Our starting design is a nanobody, and it sits with all three CDRs against the PhnB protein from Actinomycetota, on a patch made of strands, a helix and a loop.

Here is the target: MSIDTTTHVNLRGDARAALEFYRSVFGGDLVAVTYADAHAAQRPEEADQIMWGQVTSPDGFRIMAYDVPSSRPWSRGDSPYFVSVRGADADEVSGYWKRLSADDRSTVVVDLAPSGWAPLYGMVTDPFGVTWVLDVAVTR

And here is the nanobody: DVQLQESGGGLVQAGGSLRLSCAASGSIDSIFLVGWWRQAPGKEREFVARIIRGVDTKLADSVKGRFTISIDSAENTLALQMNRLKPEDTAVYYCFAVYRGKYWGQGTQVTVSS

Here is the predicted structure of the unmutated complex.
């Protein structure tokens, strides 16, 4: 494997909750390194915040997250990107969709449905401000 | 899951040196964070040194210039070289790793006599 890429969500105090949410949606293992674990906390109240964390699933899902220390500026902002989850199995993709969109803090942007591009396509913004595009891969 | 086993502790005179090793049950190069913490009698466990894979190495101020932390990929071990030891370095030294969880070794006693 020459290179590997992963979304790394930057938050301000919410990274553990975000990682737990993503594990509840996609399954898998959660690893969390706090600023205390790394002996890198700049303030005592930030010691339990996430310096680096990751969720990995056996189905190939991976996401990282961390909490930006108060010494650095941070804004949730608007991003010029979405995170795409594309699967071959409509039931699997629909399962992730249901769990992503079931939280009443999530905002469905495009309902999961057949589209001109894919057998299933949907778009949802999660409680942490990340917008997901879920679709089923076009065969052939 | 990772099992950690420390070795290399013992009794040494002040000014002397010791080298601690920590063997890991999995590949140590794949572990995100590895390090050493120590606990003196009646005191809380305190940070000594750690390596974050691909990021940096950090040592406690009290040991900078005297201790060196390193990974030996060939032996699959984490090492702590301790030079110019002081009686204040007397403690049980614990190997610590973060992988899919947080893992501690059983500890190895280091005693520095004056």
């Amino acid at each position: 494997m020459s290179i590997d890429t992963t979304t790394h969500v930057n938050l301000r105090g919410d990274a553990r909750a975000a990682l737990e949410f993503y594990r509840s949606v996609f399954g898998g293992d959660l690893v969390a390194v706090t600023y205390a674990d790394a002996h890198a906390a700049q303030r005592p109240e930030e010691a339990d915040q996430i310096m680096w964390g990751q969720v990995t699933s056996p189905d190939g899902f991976r996401i990282m997250a961390y909490d930006v220390p108060s010494s650095r500026p941070w804004s949730r902002g608007d991003s010029p990107y979405f995170v795409s989850v594309r699967g071959a199995d409509a039931d699997e993709v629909s399962g992730y969709w249901k769990r992503l969109s079931a939280d009443d803090r999530s905002t469905v942007v495009v309902d999961l449905a057949p589209s001109g591009w894919a057998p299933l396509y949907g778009m949802v913004t999660d409680p942490f401000g990340v917008t997901w595009v879920l679709d089923v891969a076009v065969t052939r | 899951d990772v099992q950690l086993q420390e070795s290399g502790g013992g009794l040494v005179q002040a000014g002397g040196s010791l080298r601690l090793s920590c063997a890991a049950s999995g590949s140590i190069d794949s572990i995100f964070l590895v390090g050493w913490w120590r606990q003196a009698p009646g005191k809380e466990r305190e940070f000594v040194a750690r390596i974050i894979r691909g990021v940096d190495t950090k040592l406690a101020d009290s040991v900078k210039g005297r201790f060196t932390i390193s990974i030996d990929s060939a032996e699959n071990t984490l090492a702590l070289q301790m030079n110019r030891l002081k009686p204040e370095d007397t403690a049980v030294y614990y190997c610590f790793a973060v992988y899919r969880g947080k893992y501690w070794g059983q500890g190895t006693q280091v005693t520095v006599s004056s």

Every structure and every verdict on binding here comes from computation rather than experiment. Residues are numbered sequentially along each chain, not by an antibody scheme.

On the target's strands, the binder's F32 rests against V33 and W52, its I52 against M51 and its V98 against V33, while its R100 forms a salt bridge with D29. On the helix, target D37 meets binder F96 and K102, and target A38 meets binder L33 and R50. In the loop, target H39 lies against binder F47 and K58. Each round makes replacements in the best binder so far, which we will call the template.

We begin with L33I in CDR1, where the leucine leans on target A38. The model's output is impaired binding to the target. The variant has no reliable pose, so we cannot read its contacts. Since the two side chains are the same size, shape may be the issue: isoleucine branches closer to the backbone.

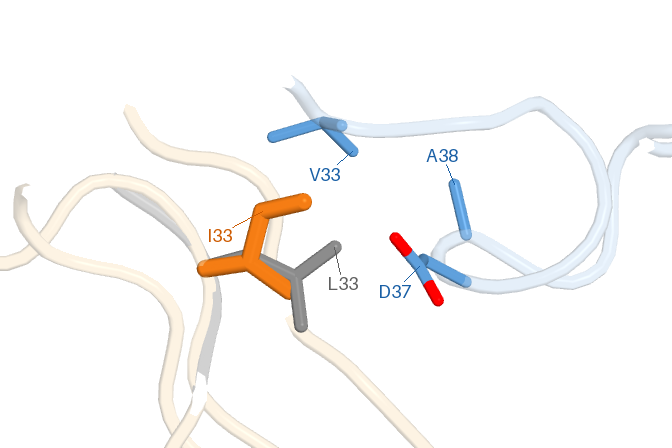
L33I is laid onto the template's pose, with the old side chain gray, the new one orange, and target V33, D37 and A38 blue. Throughout, dashed lines are the polar contacts of just the one model drawn; the text follows the consensus of the predictions, so the two can differ.

Round two pairs R50F with R100E. Binder R50 hydrogen-bonds to the backbone of target A38, and R100 pairs with target D29. Taken together, the replacements appear to disfavor predicted binding strongly. No dependable pose emerges. Phenylalanine's side chain cannot donate that hydrogen bond, and glutamate would put a negative charge beside an aspartate, so either could be responsible.

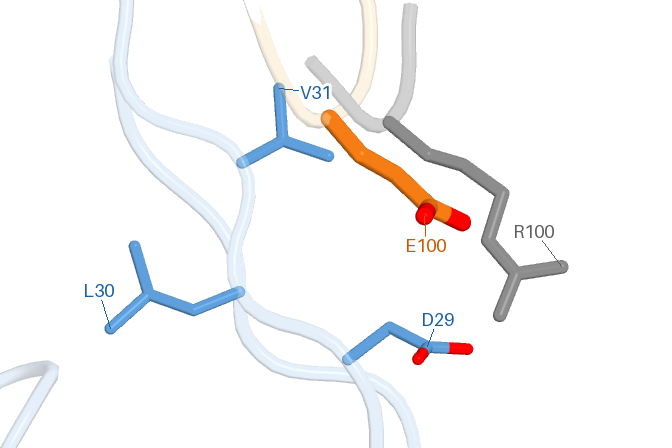
R100E is laid onto the template's pose beside target D29, L30 and V31.

Round three tries R100T alone, at the same CDR3 salt bridge to target D29. Were the binder to take this on, the predicted result would be an improvement in binding, so it becomes the template. Threonine still touches target D29, without the charge pairing. A short, neutral side chain may fit better here, since an exposed salt bridge often earns little against competition from water.

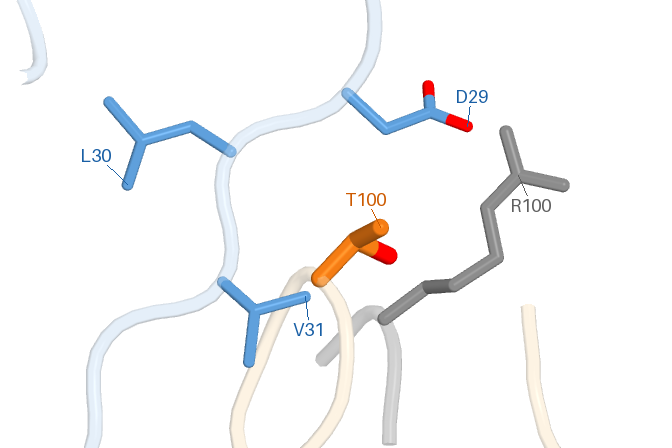
R100T is shown with target D29, L30 and V31.

Next come R50F and I52M in CDR2, where the arginine bonds to the backbone of target A38 and the isoleucine contacts target M51. By the model's account, this is likely a major setback. The binder cannot be placed with confidence. Both pairs containing R50F have fared badly, which casts suspicion on losing the arginine without clearing I52M.

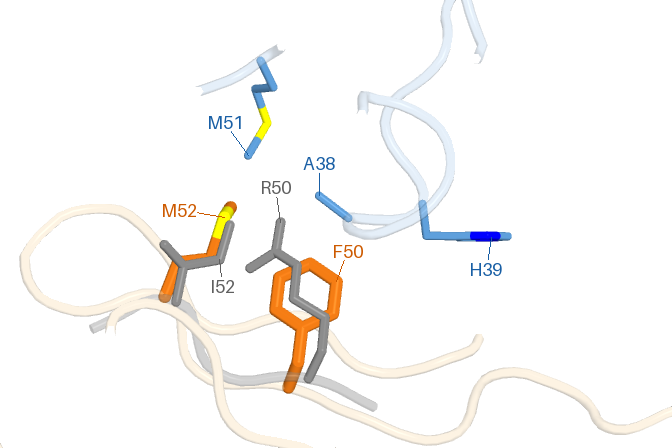
I52M and R50F are shown with target A38, H39 and M51.

Round five combines F32Y and K102F. Binder F32 lies against target V33 and W52, and K102 forms a salt bridge with target D37. The note on this pair is that predicted binding goes sharply down. Again there is no trustworthy pose. The cost could come from leaving target D37 without its charged partner, or from pushing a hydroxyl into a hydrophobic patch.

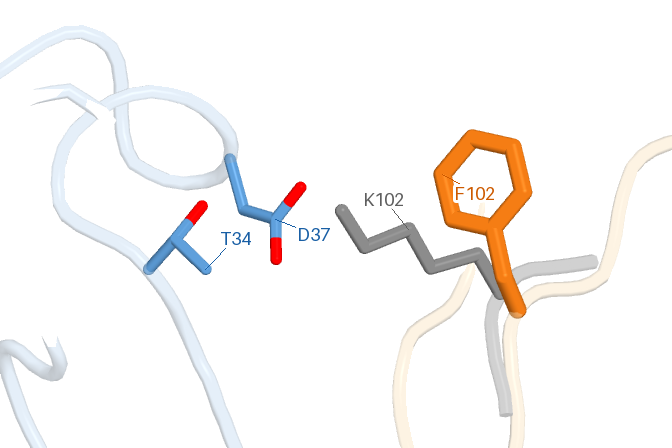
K102F is laid onto the template's pose near target T34 and D37.

Now take F32L with L33T, in CDR1. The phenylalanine covers target V33 and W52, and the leucine meets target A38. The model reports severely impaired binding and settles on no firm pose. Threonine branches near the backbone, as isoleucine does, so binder position 33 may dislike that shape, although we cannot separate its effect from that of F32L.

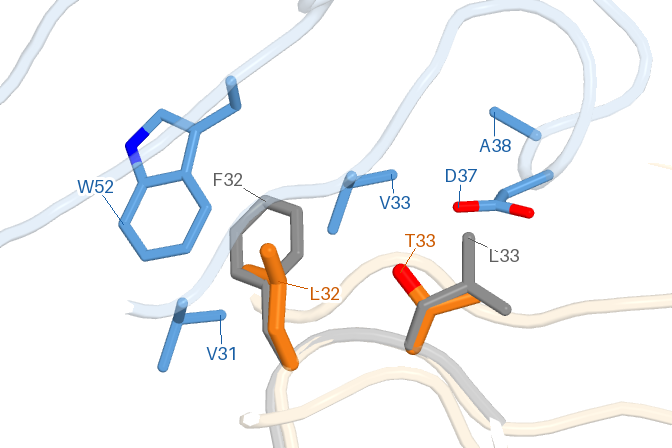
L33T and F32L are laid onto the template's pose with target V31, V33, D37, A38 and W52.

Round seven makes F96N and V98R in CDR3. Both old residues touch target D37, and the valine also touches target V33. As a pair, they appear to disfavor modelled binding heavily. The new arginine forms a salt bridge with target D37, but the asparagine finds no lasting partner, and binder K102 loses its packing against that aspartate. Perhaps the arginine merely competes with the lysine, while the ring's contact is given up.

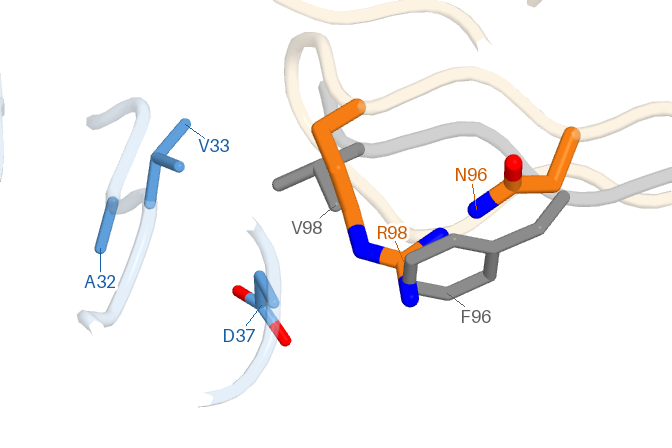
V98R and F96N are shown with target A32, V33 and D37.

Round eight brings K58M and Y99S. Binder K58 hydrogen-bonds to the backbone of target H39, while Y99 only grazes target L30, V31 and A32. Were the binder to adopt both, we would expect better binding, and both join R100T in the template. Methionine lies against target H39, and serine grazes the same strand as before. Nonpolar packing may suit the histidine, but neither replacement can be credited alone.

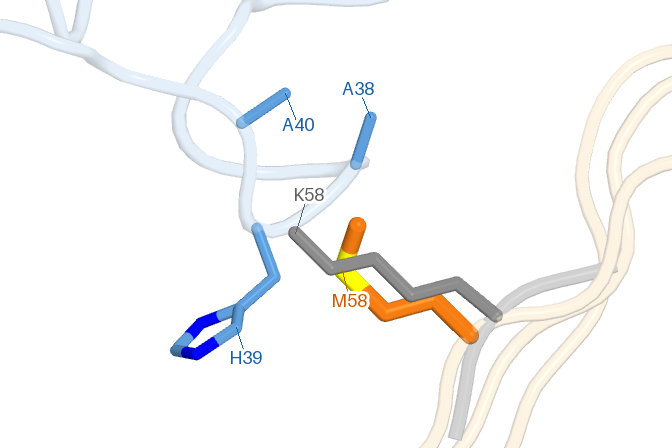
K58M is shown with target A38, H39 and A40.

Then we have R50V with F96N, replacing the hydrogen-bond donor to target A38 and the ring against target D37. The prediction makes this likely a large setback. Valine hardly reaches target A38, asparagine makes no consistent contact, and binder M58 comes off target H39. Shortening both side chains plausibly loosens the hold on the helix.

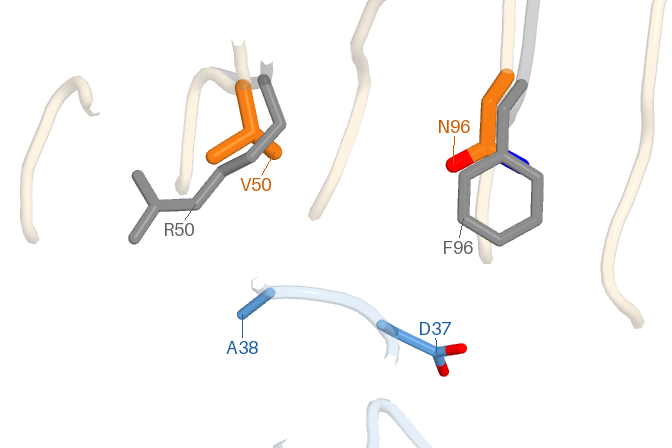
R50V and F96N are shown with target D37 and A38.

Round ten is F32G with I52V. In the template, F32 touches target V33, M51 and W52, and I52 touches target M51. Here we note that predicted binding goes up, and both are carried forward. Glycine only brushes target V31, V33 and W52. Binder V52 now rests on target V33 and binder V55 reaches target W52, while M58 leaves target H39. Removing bulk may let CDR2 settle onto the hydrophobic strands, though the credit belongs to the pair.

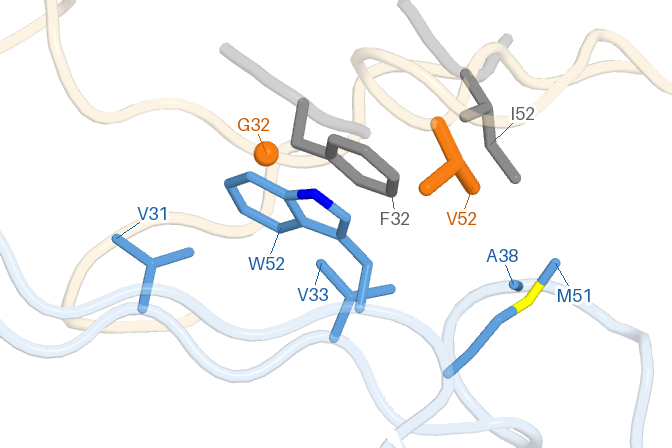
F32G and I52V are shown with target V31, V33, A38, M51 and W52.

Round eleven, V52R, replaces that valine against target V33. The model's output is greatly impaired binding. Arginine lies against target M51 instead. Binder M58 regains target H39, but L33 loses target D37 and V55 loses target W52. A long, charged side chain probably fits this nonpolar spot poorly and shifts its neighbors.

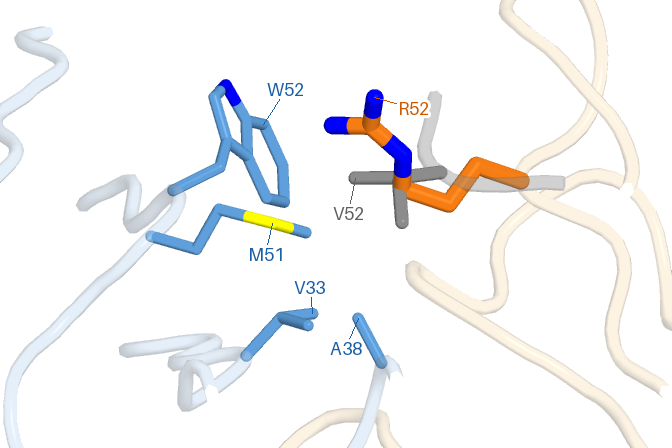
V52R is shown with target V33, A38, M51 and W52.

Round twelve couples V52I with R53W. The valine sits on target V33, and the arginine just skims target W52. Taken together, they appear to disfavor computed binding. Isoleucine returns to target M51, and the new tryptophan finds no steady contact. Once more, binder V55 loses target W52 as M58 regains target H39. That echo of V52R suggests that extra bulk at binder position 52 changes the seating, though R53W may contribute.

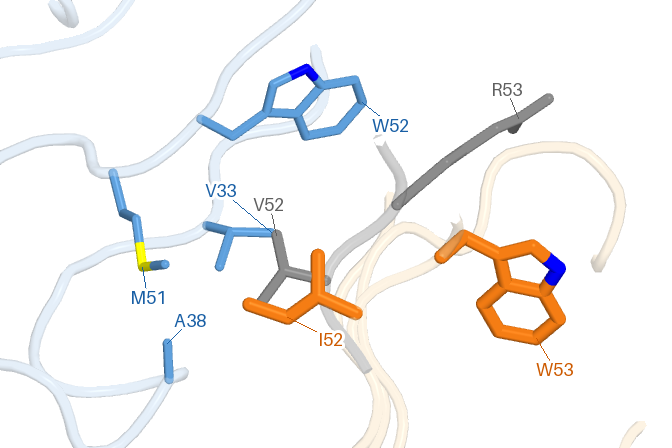
V52I and R53W are shown with target V33, A38, M51 and W52.

Next are V34I and V55S. Binder V34 has no regular contact with the target, while V55 rests on target W52. Were the binder to take these on, predicted binding would be about unchanged, so the template stands. Isoleucine stays out of contact, serine lightly touches target M51, and binder M58 picks up target H39. The valine's contact seems either dispensable or compensated.

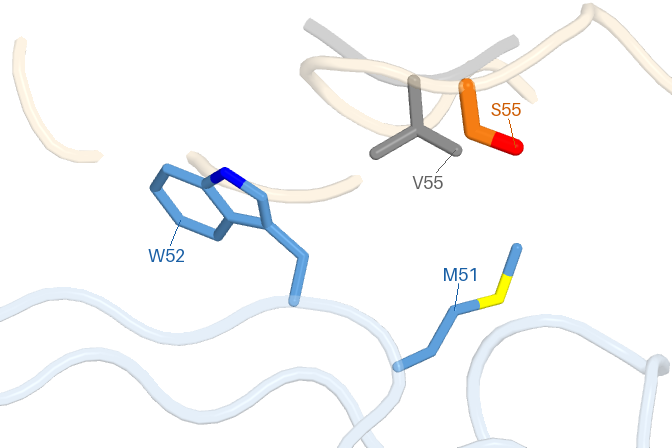
V55S is shown with target M51 and W52.

Round fourteen makes I31M and V34I, at two CDR1 positions with no steady hold on the target. In the model this is likely a wash, and neither is kept. The new side chains do not engage the target either, which is presumably why so little changes.

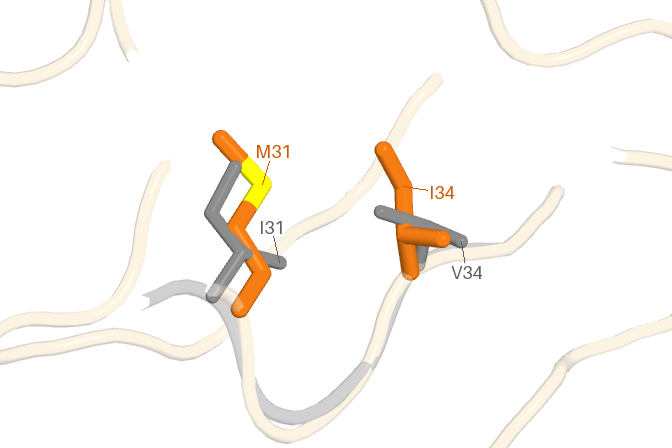
I31M and V34I are shown, with no target residue close enough to draw.

Round fifteen is T57I, at a CDR2 threonine that makes no consistent target contact. Our note on T57I is that predicted binding stays about where it was, and we keep the template. Isoleucine finds no partner, so its added hydrophobic surface probably has nothing to act on.

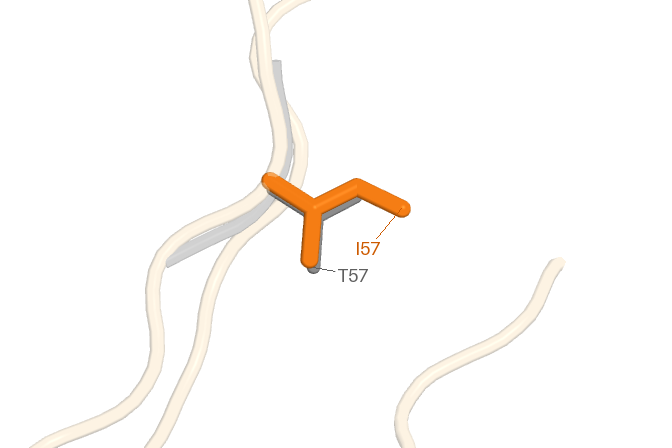
T57I is shown, with no target residue within drawing range.

Now consider G54S with V55S. The glycine has no stable target contact, and the valine lies on target W52. The model returns essentially unaltered binding, so the template remains. Neither serine holds a contact. Binder V52 loses target V33, while R53 gains target M64 and M58 gains target H39. These losses and gains may roughly cancel.

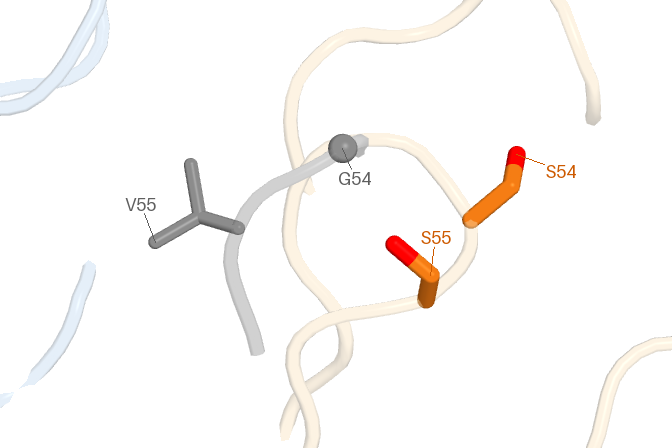
V55S and G54S are shown with the template laid onto the new pose and no target residue near enough to draw.

Round seventeen joins I31M and V55S, replacing an isoleucine without a steady partner and the valine on target W52. Together they appear to be binding-neutral in the prediction, and neither is adopted. Methionine remains unengaged, and serine only brushes target M51. This again suggests that binder position 55 can do without its valine.

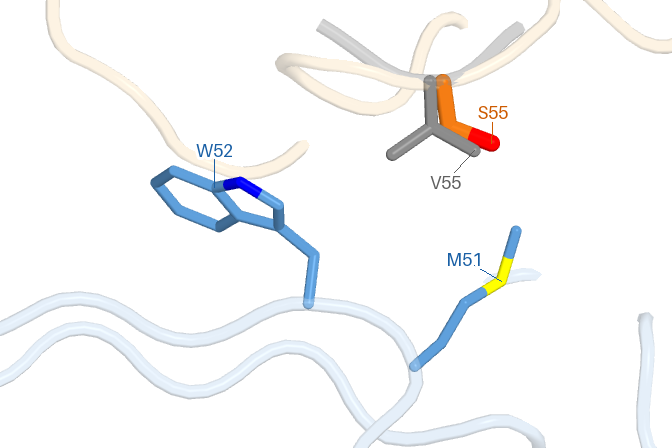
V55S is shown beside target M51 and W52.

So the best design is the template from round ten, carrying F32G, I52V, K58M, Y99S and R100T. It is predicted to bind far better than the start, with a confidently modelled interface.

Here is its sequence: DVQLQESGGGLVQAGGSLRLSCAASGSIDSIGLVGWWRQAPGKEREFVARIVRGVDTMLADSVKGRFTISIDSAENTLALQMNRLKPEDTAVYYCFAVSTGKYWGQGTQVTVSS

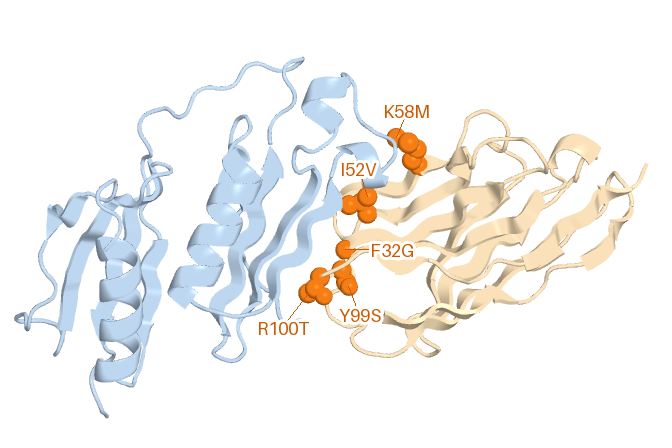
The whole final complex is shown with the target pale blue, the binder pale orange, and the side chains that differ from the start as orange spheres.

What, then, does this target want? Around its helix, the predictions favor leucine at binder position 33, against target V33, D37 and A38. They favor arginine at 50, bonding to the backbone of target A38, and lysine at 102, pairing with target D37. They also favor keeping the binder's nonpolar F96 and V98, although of these five residues only L33 was replaced alone. Binder F47 supplies an aromatic contact with target H39 and was never varied.

Along the strands, the predictions favor small side chains: valine at binder position 52 against target V33, together with glycine at 32, and a neutral threonine at 100 beside target D29. Binder M58 and S99 are favored as a pair, for reasons the final contacts do not explain. Binder V55 touches target W52 but can give way to serine, and positions 31, 34, 54 and 57 tolerate the replacements tried.

The predictions argue against a long, charged residue at binder position 52, branching near the backbone at 33, and combinations that strip away the binder's partners for target D37 and A38.